Side-chain swaps in a minibinder for a Bacteroidota HPt domain

The target is an HPt domain-containing protein from Bacteroidota, possibly just one domain of it, and the binder is a 69-residue minibinder. All structures and binding outcomes here are computed predictions, and none comes from an assay.

Target sequence: MTPTSHHIDLTYLKNMSGENNELIIEMINIYKAQIPEFIEIMKKGVDDTDWEALASIAHKAKSSVAIMGISYLSEALKEMEVRAKAKTDLETIIMYVADFERICLQSIVELDEAVKNLK

Starting binder: LKALFDFLMFSDASAKLLKRYIKVLKRQAKRIREEYKENGSMSEEEYKEEMEAYDYAINALEERVKKLQ

The predicted pose of the binder on its target:
Amino acid sequence: MTPTSHHIDLTYLKNMSGENNELIIEMINIYKAQIPEFIEIMKKGVDDTDWEALASIAHKAKSSVAIMGISYLSEALKEMEVRAKAKTDLETIIMYVADFERICLQSIVELDEAVKNLK
Amino acid sequence: LKALFDFLMFSDASAKLLKRYIKVLKRQAKRIREEYKENGSMSEEEYKEEMEAYDYAINALEERVKKLQ
């Protein structure tokens, strides 16, 4: 098991939730449920060279990682969306999808730990 | 504001969850308005843009709640 990095920053989510832990936990649970589906959609989009699906999922996932304060992925998904809309640079998009999977799966471990401190 | 709004709109958030965030957004908009009027916390242009963004988000979320009920 790889050592846990610190990718998340819950400041925004806490501020927008009025420091209400129940709301924060519910939002975290929604995020955690989205991640496997997002990864699957991204991988299929790459396999099919489906530029519209890639642009659409990059746009949706950007809000999810932004809420969790994962700033690197916010920027990576912005760059992915730009490239998908331009129908170019699939190799870089593949790199962003790999980053998304790796970092999001690590973020789930970080979020599980954070939730313990909210209960 | 945009990240929260997009996240809520793209997710299967329940009407209950949406209603709770609508209440939070209304409170935040009120606080921003009070701070602007009391001490000019931002420019008039920034203030109008911010209030328009909150109004848009709140209205869109309220319409979604109506459709879910």
């Amino acid at each position: 098991m790889t050592p846990t990095s610190h990718h998340i920053d819950l400041t925004y989510l806490k501020n927008m939730s009025g420091e209400n832990n129940e709301l924060i936990i519910e939002m975290i649970n929604i995020y955690k449920a989205q991640i496997p589906e997002f990864i699957e959609i991204m991988k299929k989009g790459v396999d099919d060279t489906d530029w519209e699906a890639l642009a659409s999922i990059a746009h949706k996932a950007k809000s999810s990682v932004a809420i969790m304060g994962i700033s690197y992925l916010s920027e990576a998904l912005k760059e992915m969306e730009v490239r998908a809309k331009a129908k170019t640079d699939l190799e870089t998009i593949i790199m962003y999808v790999a980053d998304f999977e790796r970092i999001c799966l690590q973020s789930i471990v970080e979020l599980d730990e954070a939730v313990k401190n909210l209960k | 504001l945009k990240a929260l709004f997009d996240f809520l709109m793209f997710s299967d958030a329940s009407a209950k969850l949406l209603k709770r965030y609508i209440k939070v957004l209304k409170r935040q908009a009120k606080r921003i308005r009070e701070e602007y009027k009391e001490n000019g916390s931002m420019s008039e242009e920034e203030y109008k843009e911010e209030m328009e963004a909150y109004d848009y988000a709140i209205n869109a979320l309220e319409e979604r709640v109506k459709k879910l009920q």

The binder meets a mostly helical surface with its first two helices. At its N-terminus, L1 and L4 make backbone hydrogen bonds to target Y12. Along helix 1, A3 rests on target Y12, L4 on Y12, M16 and I67, F7 on M27, I30, S64 and I67, L8 on M27, and F10 on H59 and K60.

In binder helix 2, L17 lies against target E26, and R20 forms a salt bridge with target E22 while leaning on L23. Binder Y21 hydrogen-bonds to target S17 and packs against S17, L23 and M27. Binder Q28 touches target M16 and hydrogen-bonds to the backbone of N15. Each mutant is built on the current lead and compared with it, beginning with this design.

With S14Q, the predicted association with the target deteriorates. Binder S14 sits in the loop between the two helices and grazes target E26, while glutamine finds no lasting partner. So faint a contact hardly explains the result, though serine may suit the loop's shape better. The swap is dropped.

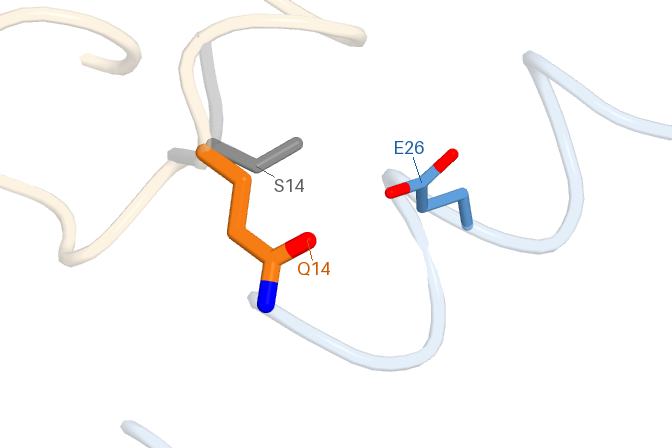
S14Q near target E26, with the old side chain in gray, the new one in orange and the target in blue. Only one of the repeated predictions is pictured each time, with dashes for its possible hydrogen bonds; the text counts only contacts that most of the models share.

L17Y makes the binder bind far worse in the prediction. Tyrosine keeps the leucine's contact with target E26 and adds L23, but touching more does not mean fitting better. The ring may be too bulky for this part of helix 2, so leucine stays.

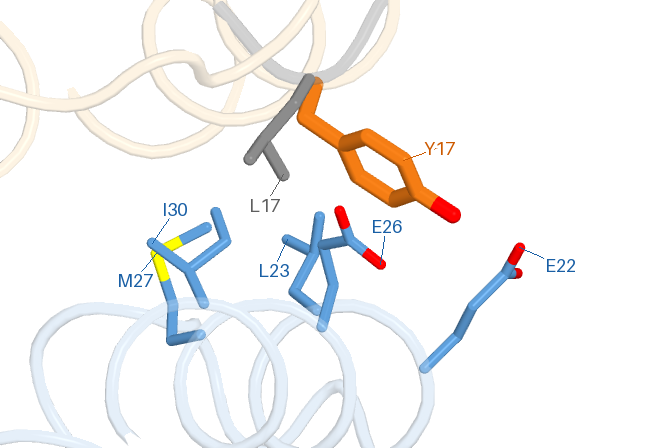
L17Y with target E22, L23, E26, M27 and I30.

When A3V/F7E goes into the binder, computed affinity roughly holds. Neither new residue keeps a steady target contact, and the binder adopts a different pose. A charged glutamate would be a poor match for the largely hydrophobic patch that F7 covers, which may explain the move. The tie involves another binding arrangement, so it does not show that F7 is dispensable in the original one. The current lead stands.

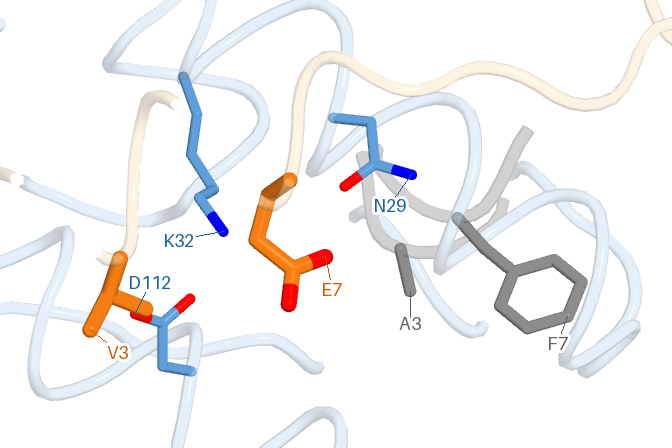
A3V/F7E with target N29, K32 and D112, the old binder overlaid on the new pose.

With A13F/S14D, the modelled association deteriorates sharply. In the binder's loop, A13 has no steady partner, whereas F13 reaches target S63. D14 trades the serine's light touch on target E26 for a salt bridge with K60. These contacts belong to a changed pose and cannot be counted as additions to the old interface. Neither swap is kept.

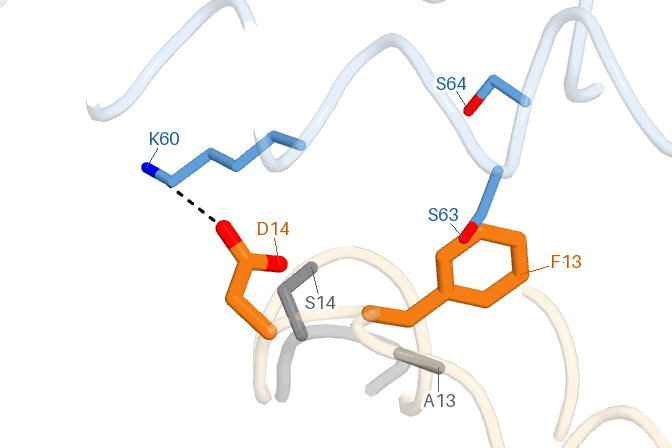
A13F/S14D with target K60, S63 and S64, the old binder overlaid on the new pose.

L8W/L17V is predicted to make the binder bind much worse. The two leucines rest on target M27 and E26 respectively, but the mutant cannot be placed reliably, so there are no new contacts to interpret. Tryptophan may crowd the interface, and β-branched valine is shorter and less at home in a helix. The effects cannot be separated, and both leucines remain.

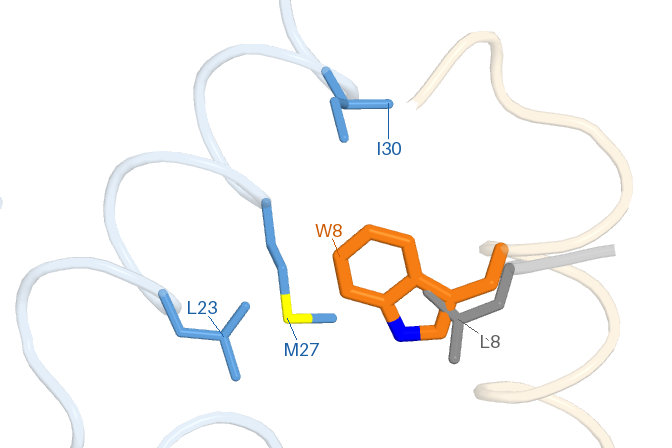
L8W with target L23, M27 and I30.

When E34K is introduced, expected affinity holds about level. This helix 2 position of the binder makes no steady target contact with either side chain, which probably explains why reversing its charge matters so little. The current lead is unchanged.

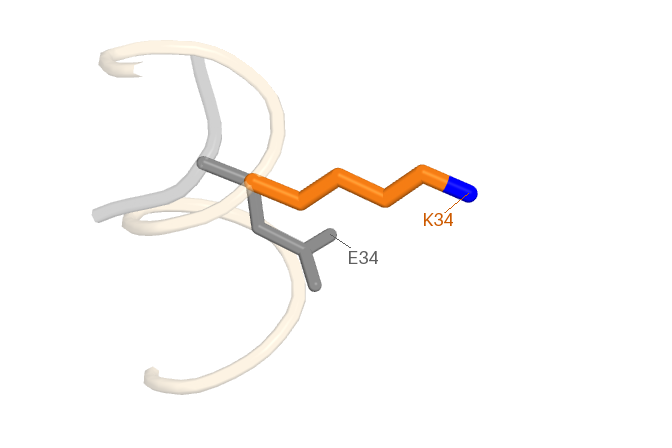
E34K, with no target residue near enough to be drawn.

With L1M, the association appears to weaken in the model. Methionine keeps the backbone hydrogen bond to target Y12 and adds packing on M16, and binder A3, L4 and V24 also gain contacts. Meanwhile binder R20 leaves target L23, and Y21 loses its hydrogen bond and packing with target S17. The losses in helix 2 may outweigh the gains, though the contacts alone do not settle it. L1 stays.

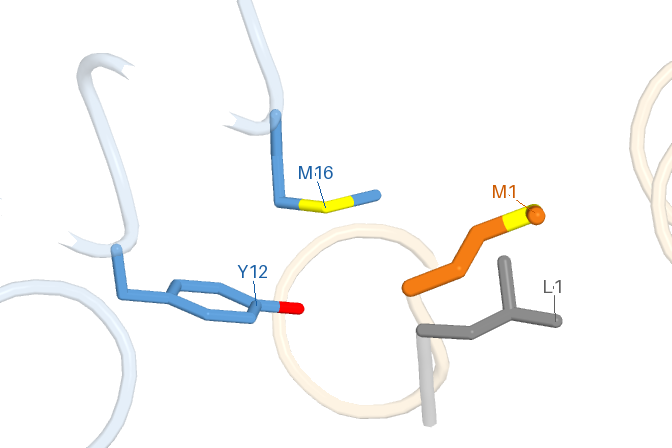
L1M with target Y12 and M16.

S11A/L17F makes predicted binding far worse. Binder S11, in the loop, only brushes target I30 and Q34, while alanine settles on I30. F17 spreads from target E26 onto L23, M27 and I30. At the N-terminus, however, binder A3 loses its packing on target Y12 and L4 its backbone hydrogen bond there. As with L17Y, a ring may be too large for the site, although S11A could share the blame. The pair is discarded.

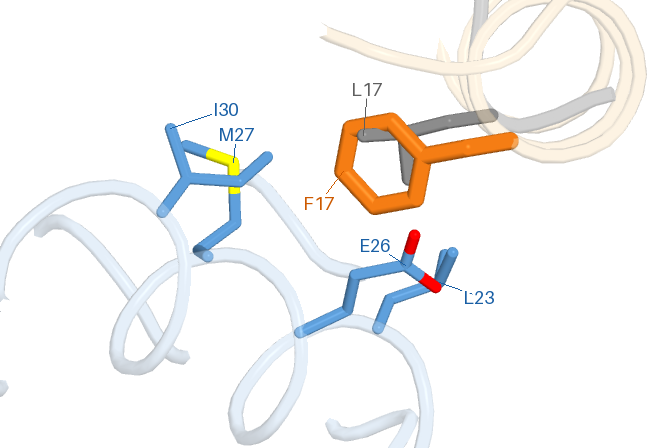
L17F with target L23, E26, M27 and I30.

When D6E/R20M is put in, computed affinity falls steeply. Binder position 6, in helix 1, stays peripheral, skimming target H59 as well as S63. M20 packs on target E22 and L23 but has no charge to sustain the arginine's salt bridge. Binder L1, L4 and L17 gain packing, while Y21 comes off target S17. Losing the charge pair is a plausible cause, though R20M is not tested alone. Neither swap carries forward.

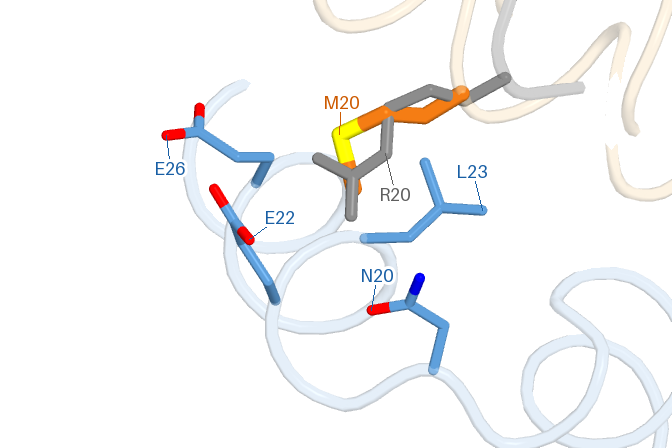
R20M with target N20, E22, L23 and E26.

With D6L, the predicted association deteriorates. Aspartate and leucine both only graze target S63, so the contacts offer no explanation. Leucine may simply leave a hydrophobic group exposed at the rim, and D6 is retained.

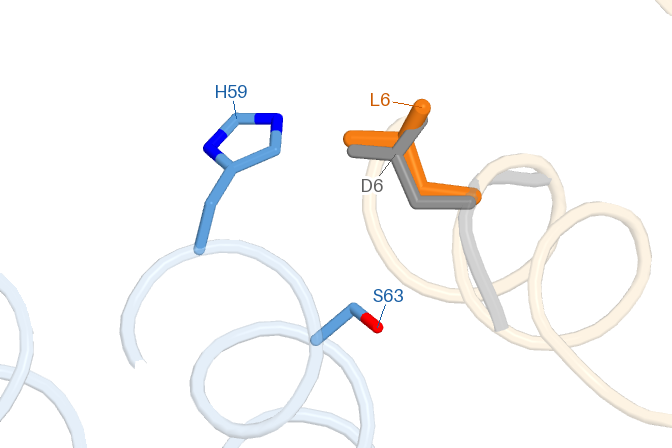
D6L with target H59 and S63.

L1Q/L25Y makes the binder bind less well in the model. Q1 preserves the backbone hydrogen bond to target Y12, but in helix 2 Y25 loses the leucine's faint touch on target M16. Binder L17 gains target M27, while A3 slips off Y12 and Q28 loses its hydrogen bond to N15. This suggests a looser hold on that end of the site, with either swap possibly responsible. The current lead remains.

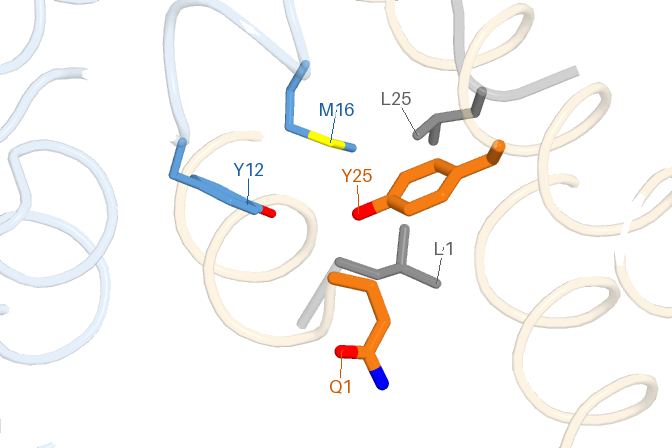
L1Q/L25Y with target Y12 and M16.

When L1R/K2P goes in, expected affinity falls. R1 gives up the backbone hydrogen bond to target Y12 and only skims H59, and P2 loses the lysine's slight contact with Y12. Binder A3 also leaves target Y12, L4 loses its hydrogen bond there, and L8 leaves M27. New hydrogen bonds from binder S14 to target E26 and a salt bridge from binder K16 to target E22 apparently fail to compensate for the displaced N-terminus. Both swaps are set aside.

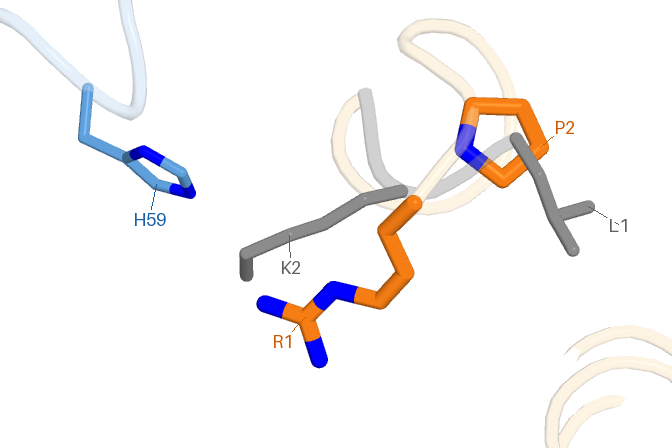
L1R/K2P with target H59, the old binder overlaid on the new pose.

With A3M/V24F, the computed association deteriorates greatly. M3 extends past target Y12 to A66, and in helix 2 F24 presses on target M16, S17 and G18, which valine only brushes. Binder L4 shifts its packing from target Y12 to M27, L8 loses M27, and Y21 loses its hydrogen bond to S17. The added bulk may push neighbors out of place, and the pair is not kept.

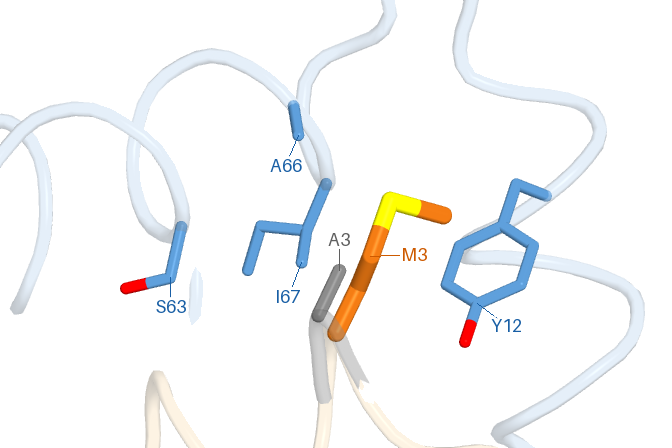
A3M with target Y12, S63, A66 and I67.

A3G/F10W is predicted to make binding far worse. Glycine loses the alanine's packing on target Y12 and only skirts S63 and I67, while tryptophan keeps target K60 but loses H59. Both positions give up a contact, and glycine may also loosen helix 1. A3 and F10 stay.

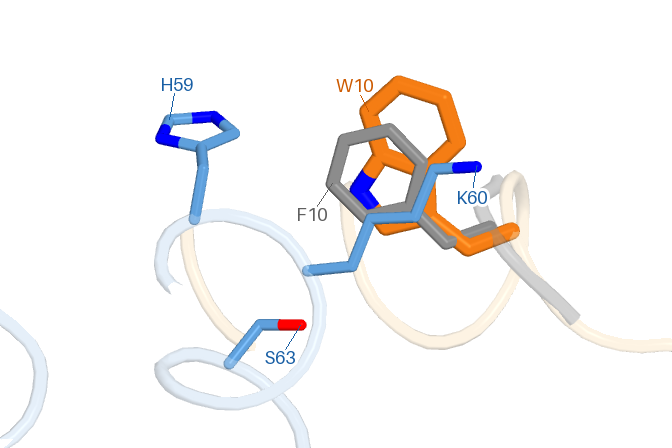
F10W with target H59, K60 and S63.

When Q28L/R33E is introduced, predicted affinity rises. L28 gives up the glutamine's hydrogen bond to the backbone of target N15 but still packs on M16, a natural partner for leucine. Binder L1 now joins it on M16, and V24 settles on target S17. Binder position 33, farther along helix 2, has no steady contact before or after. A better hydrophobic cover for M16 is the likelier explanation, but neither swap is isolated and the charge change could contribute. This mutant becomes the current lead.

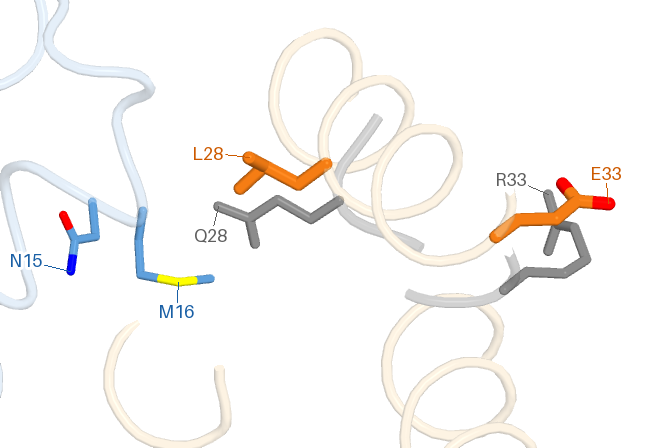
Q28L/R33E with target N15 and M16.

With L4M, the modelled association improves. Methionine keeps the backbone hydrogen bond and packing with target Y12, and exchanges M16 and I67 for M27. Binder F7 gains target Y31, and R20 adds packing on E22. Binder Y21 leaves target S17 and L23 and hydrogen-bonds to the backbone of M16 instead. The flexible, unbranched side chain may let both helices seat more comfortably. L4M joins Q28L/R33E in the current lead.

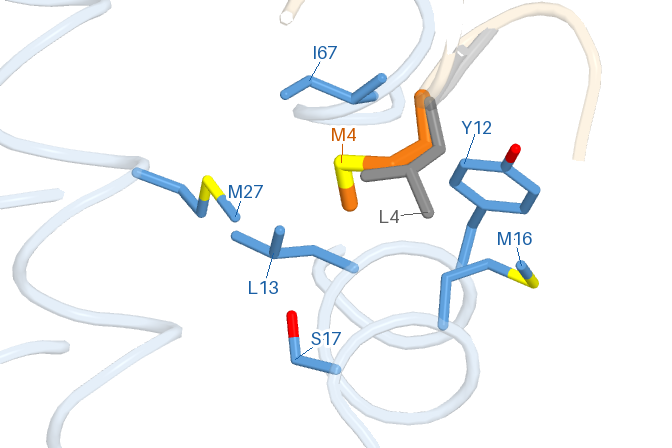
L4M with target Y12, L13, M16, S17, M27 and I67.

A3L/A13H makes the binder bind far worse in the prediction. L3 keeps target Y12 and reaches A66, while H13, like the alanine it replaces, only grazes target I30. Binder S11 gains a hydrogen bond to target Q34, but F7 loses Y31, R20 loses L23, and Y21 loses its packing on M16. The gains at the edge seem to cost central packing, and the pair is dropped.

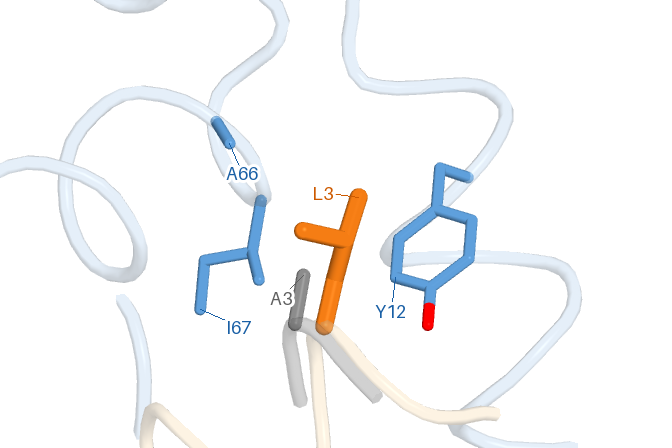
A3L with target Y12, A66 and I67.

When A3L goes in alone, computed affinity falls. Leucine again adds target A66 to Y12, while binder L17 gains target I30 and V24 gains L23. These contacts do not explain the decline, though leucine may fit less well than alanine. The milder loss suggests that A13H adds a cost of its own in the double mutant. A3 stays.

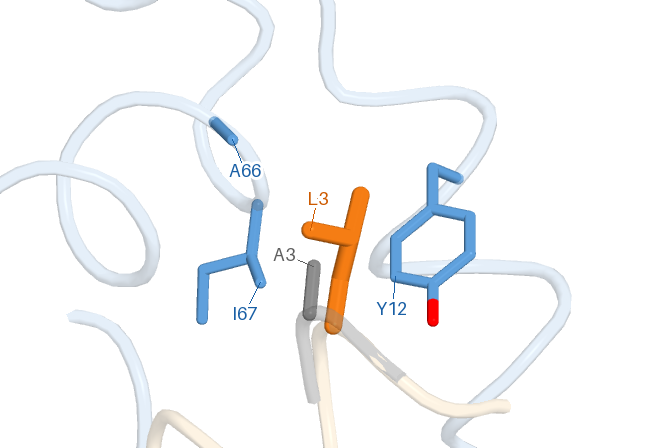
The single A3L swap with target Y12, A66 and I67.

The best design overall carries L4M/Q28L/R33E. It is predicted to bind far better than the start, and its interface is modelled with confidence.

Final binder: LKAMFDFLMFSDASAKLLKRYIKVLKRLAKRIEEEYKENGSMSEEEYKEEMEAYDYAINALEERVKKLQ

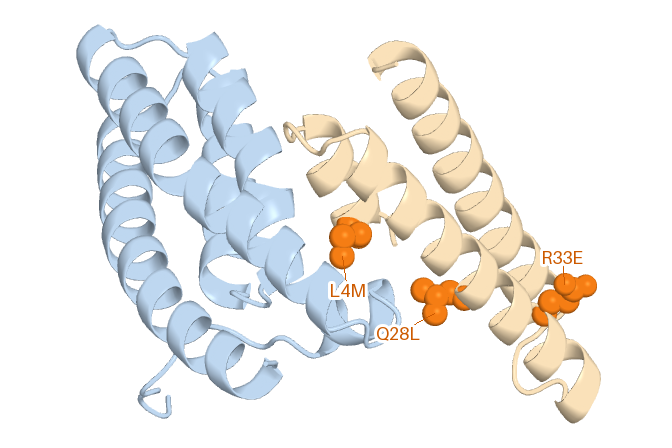
The final complex, with the target in pale blue, the binder in pale orange and the side chains changed from the start as orange spheres.

For this target, the predictions favor a close hydrophobic fit from helix 1. Binder L1 and M4 hold target Y12 through backbone hydrogen bonds, with a small alanine at position 3 beside them. Flexible M4, aromatic F7 and aliphatic L8 converge on target M27, with F7 also covering I30, Y31, S64 and I67, and F10 lying on H59 and K60. In helix 2, they favor leucine at 17 against target E26 and a positive arginine at 20, which forms salt bridges with E22 and E26. Binder Y21 supplies both packing and a hydrogen bond at target M16, L28 adds hydrophobic cover there, and compact V24 rests on target S17.

The predictions argue against aromatic rings at binder position 17, leucine at 3 or 6, glutamine at 14 and replacing L1. On the weaker evidence of paired swaps, they also discourage glycine or methionine at 3, extra bulk at 8, 10, 13 or 24, and removing the charge at 20. Extra contacts alone are a poor guide here, since several mutants gain them while their predicted binding worsens.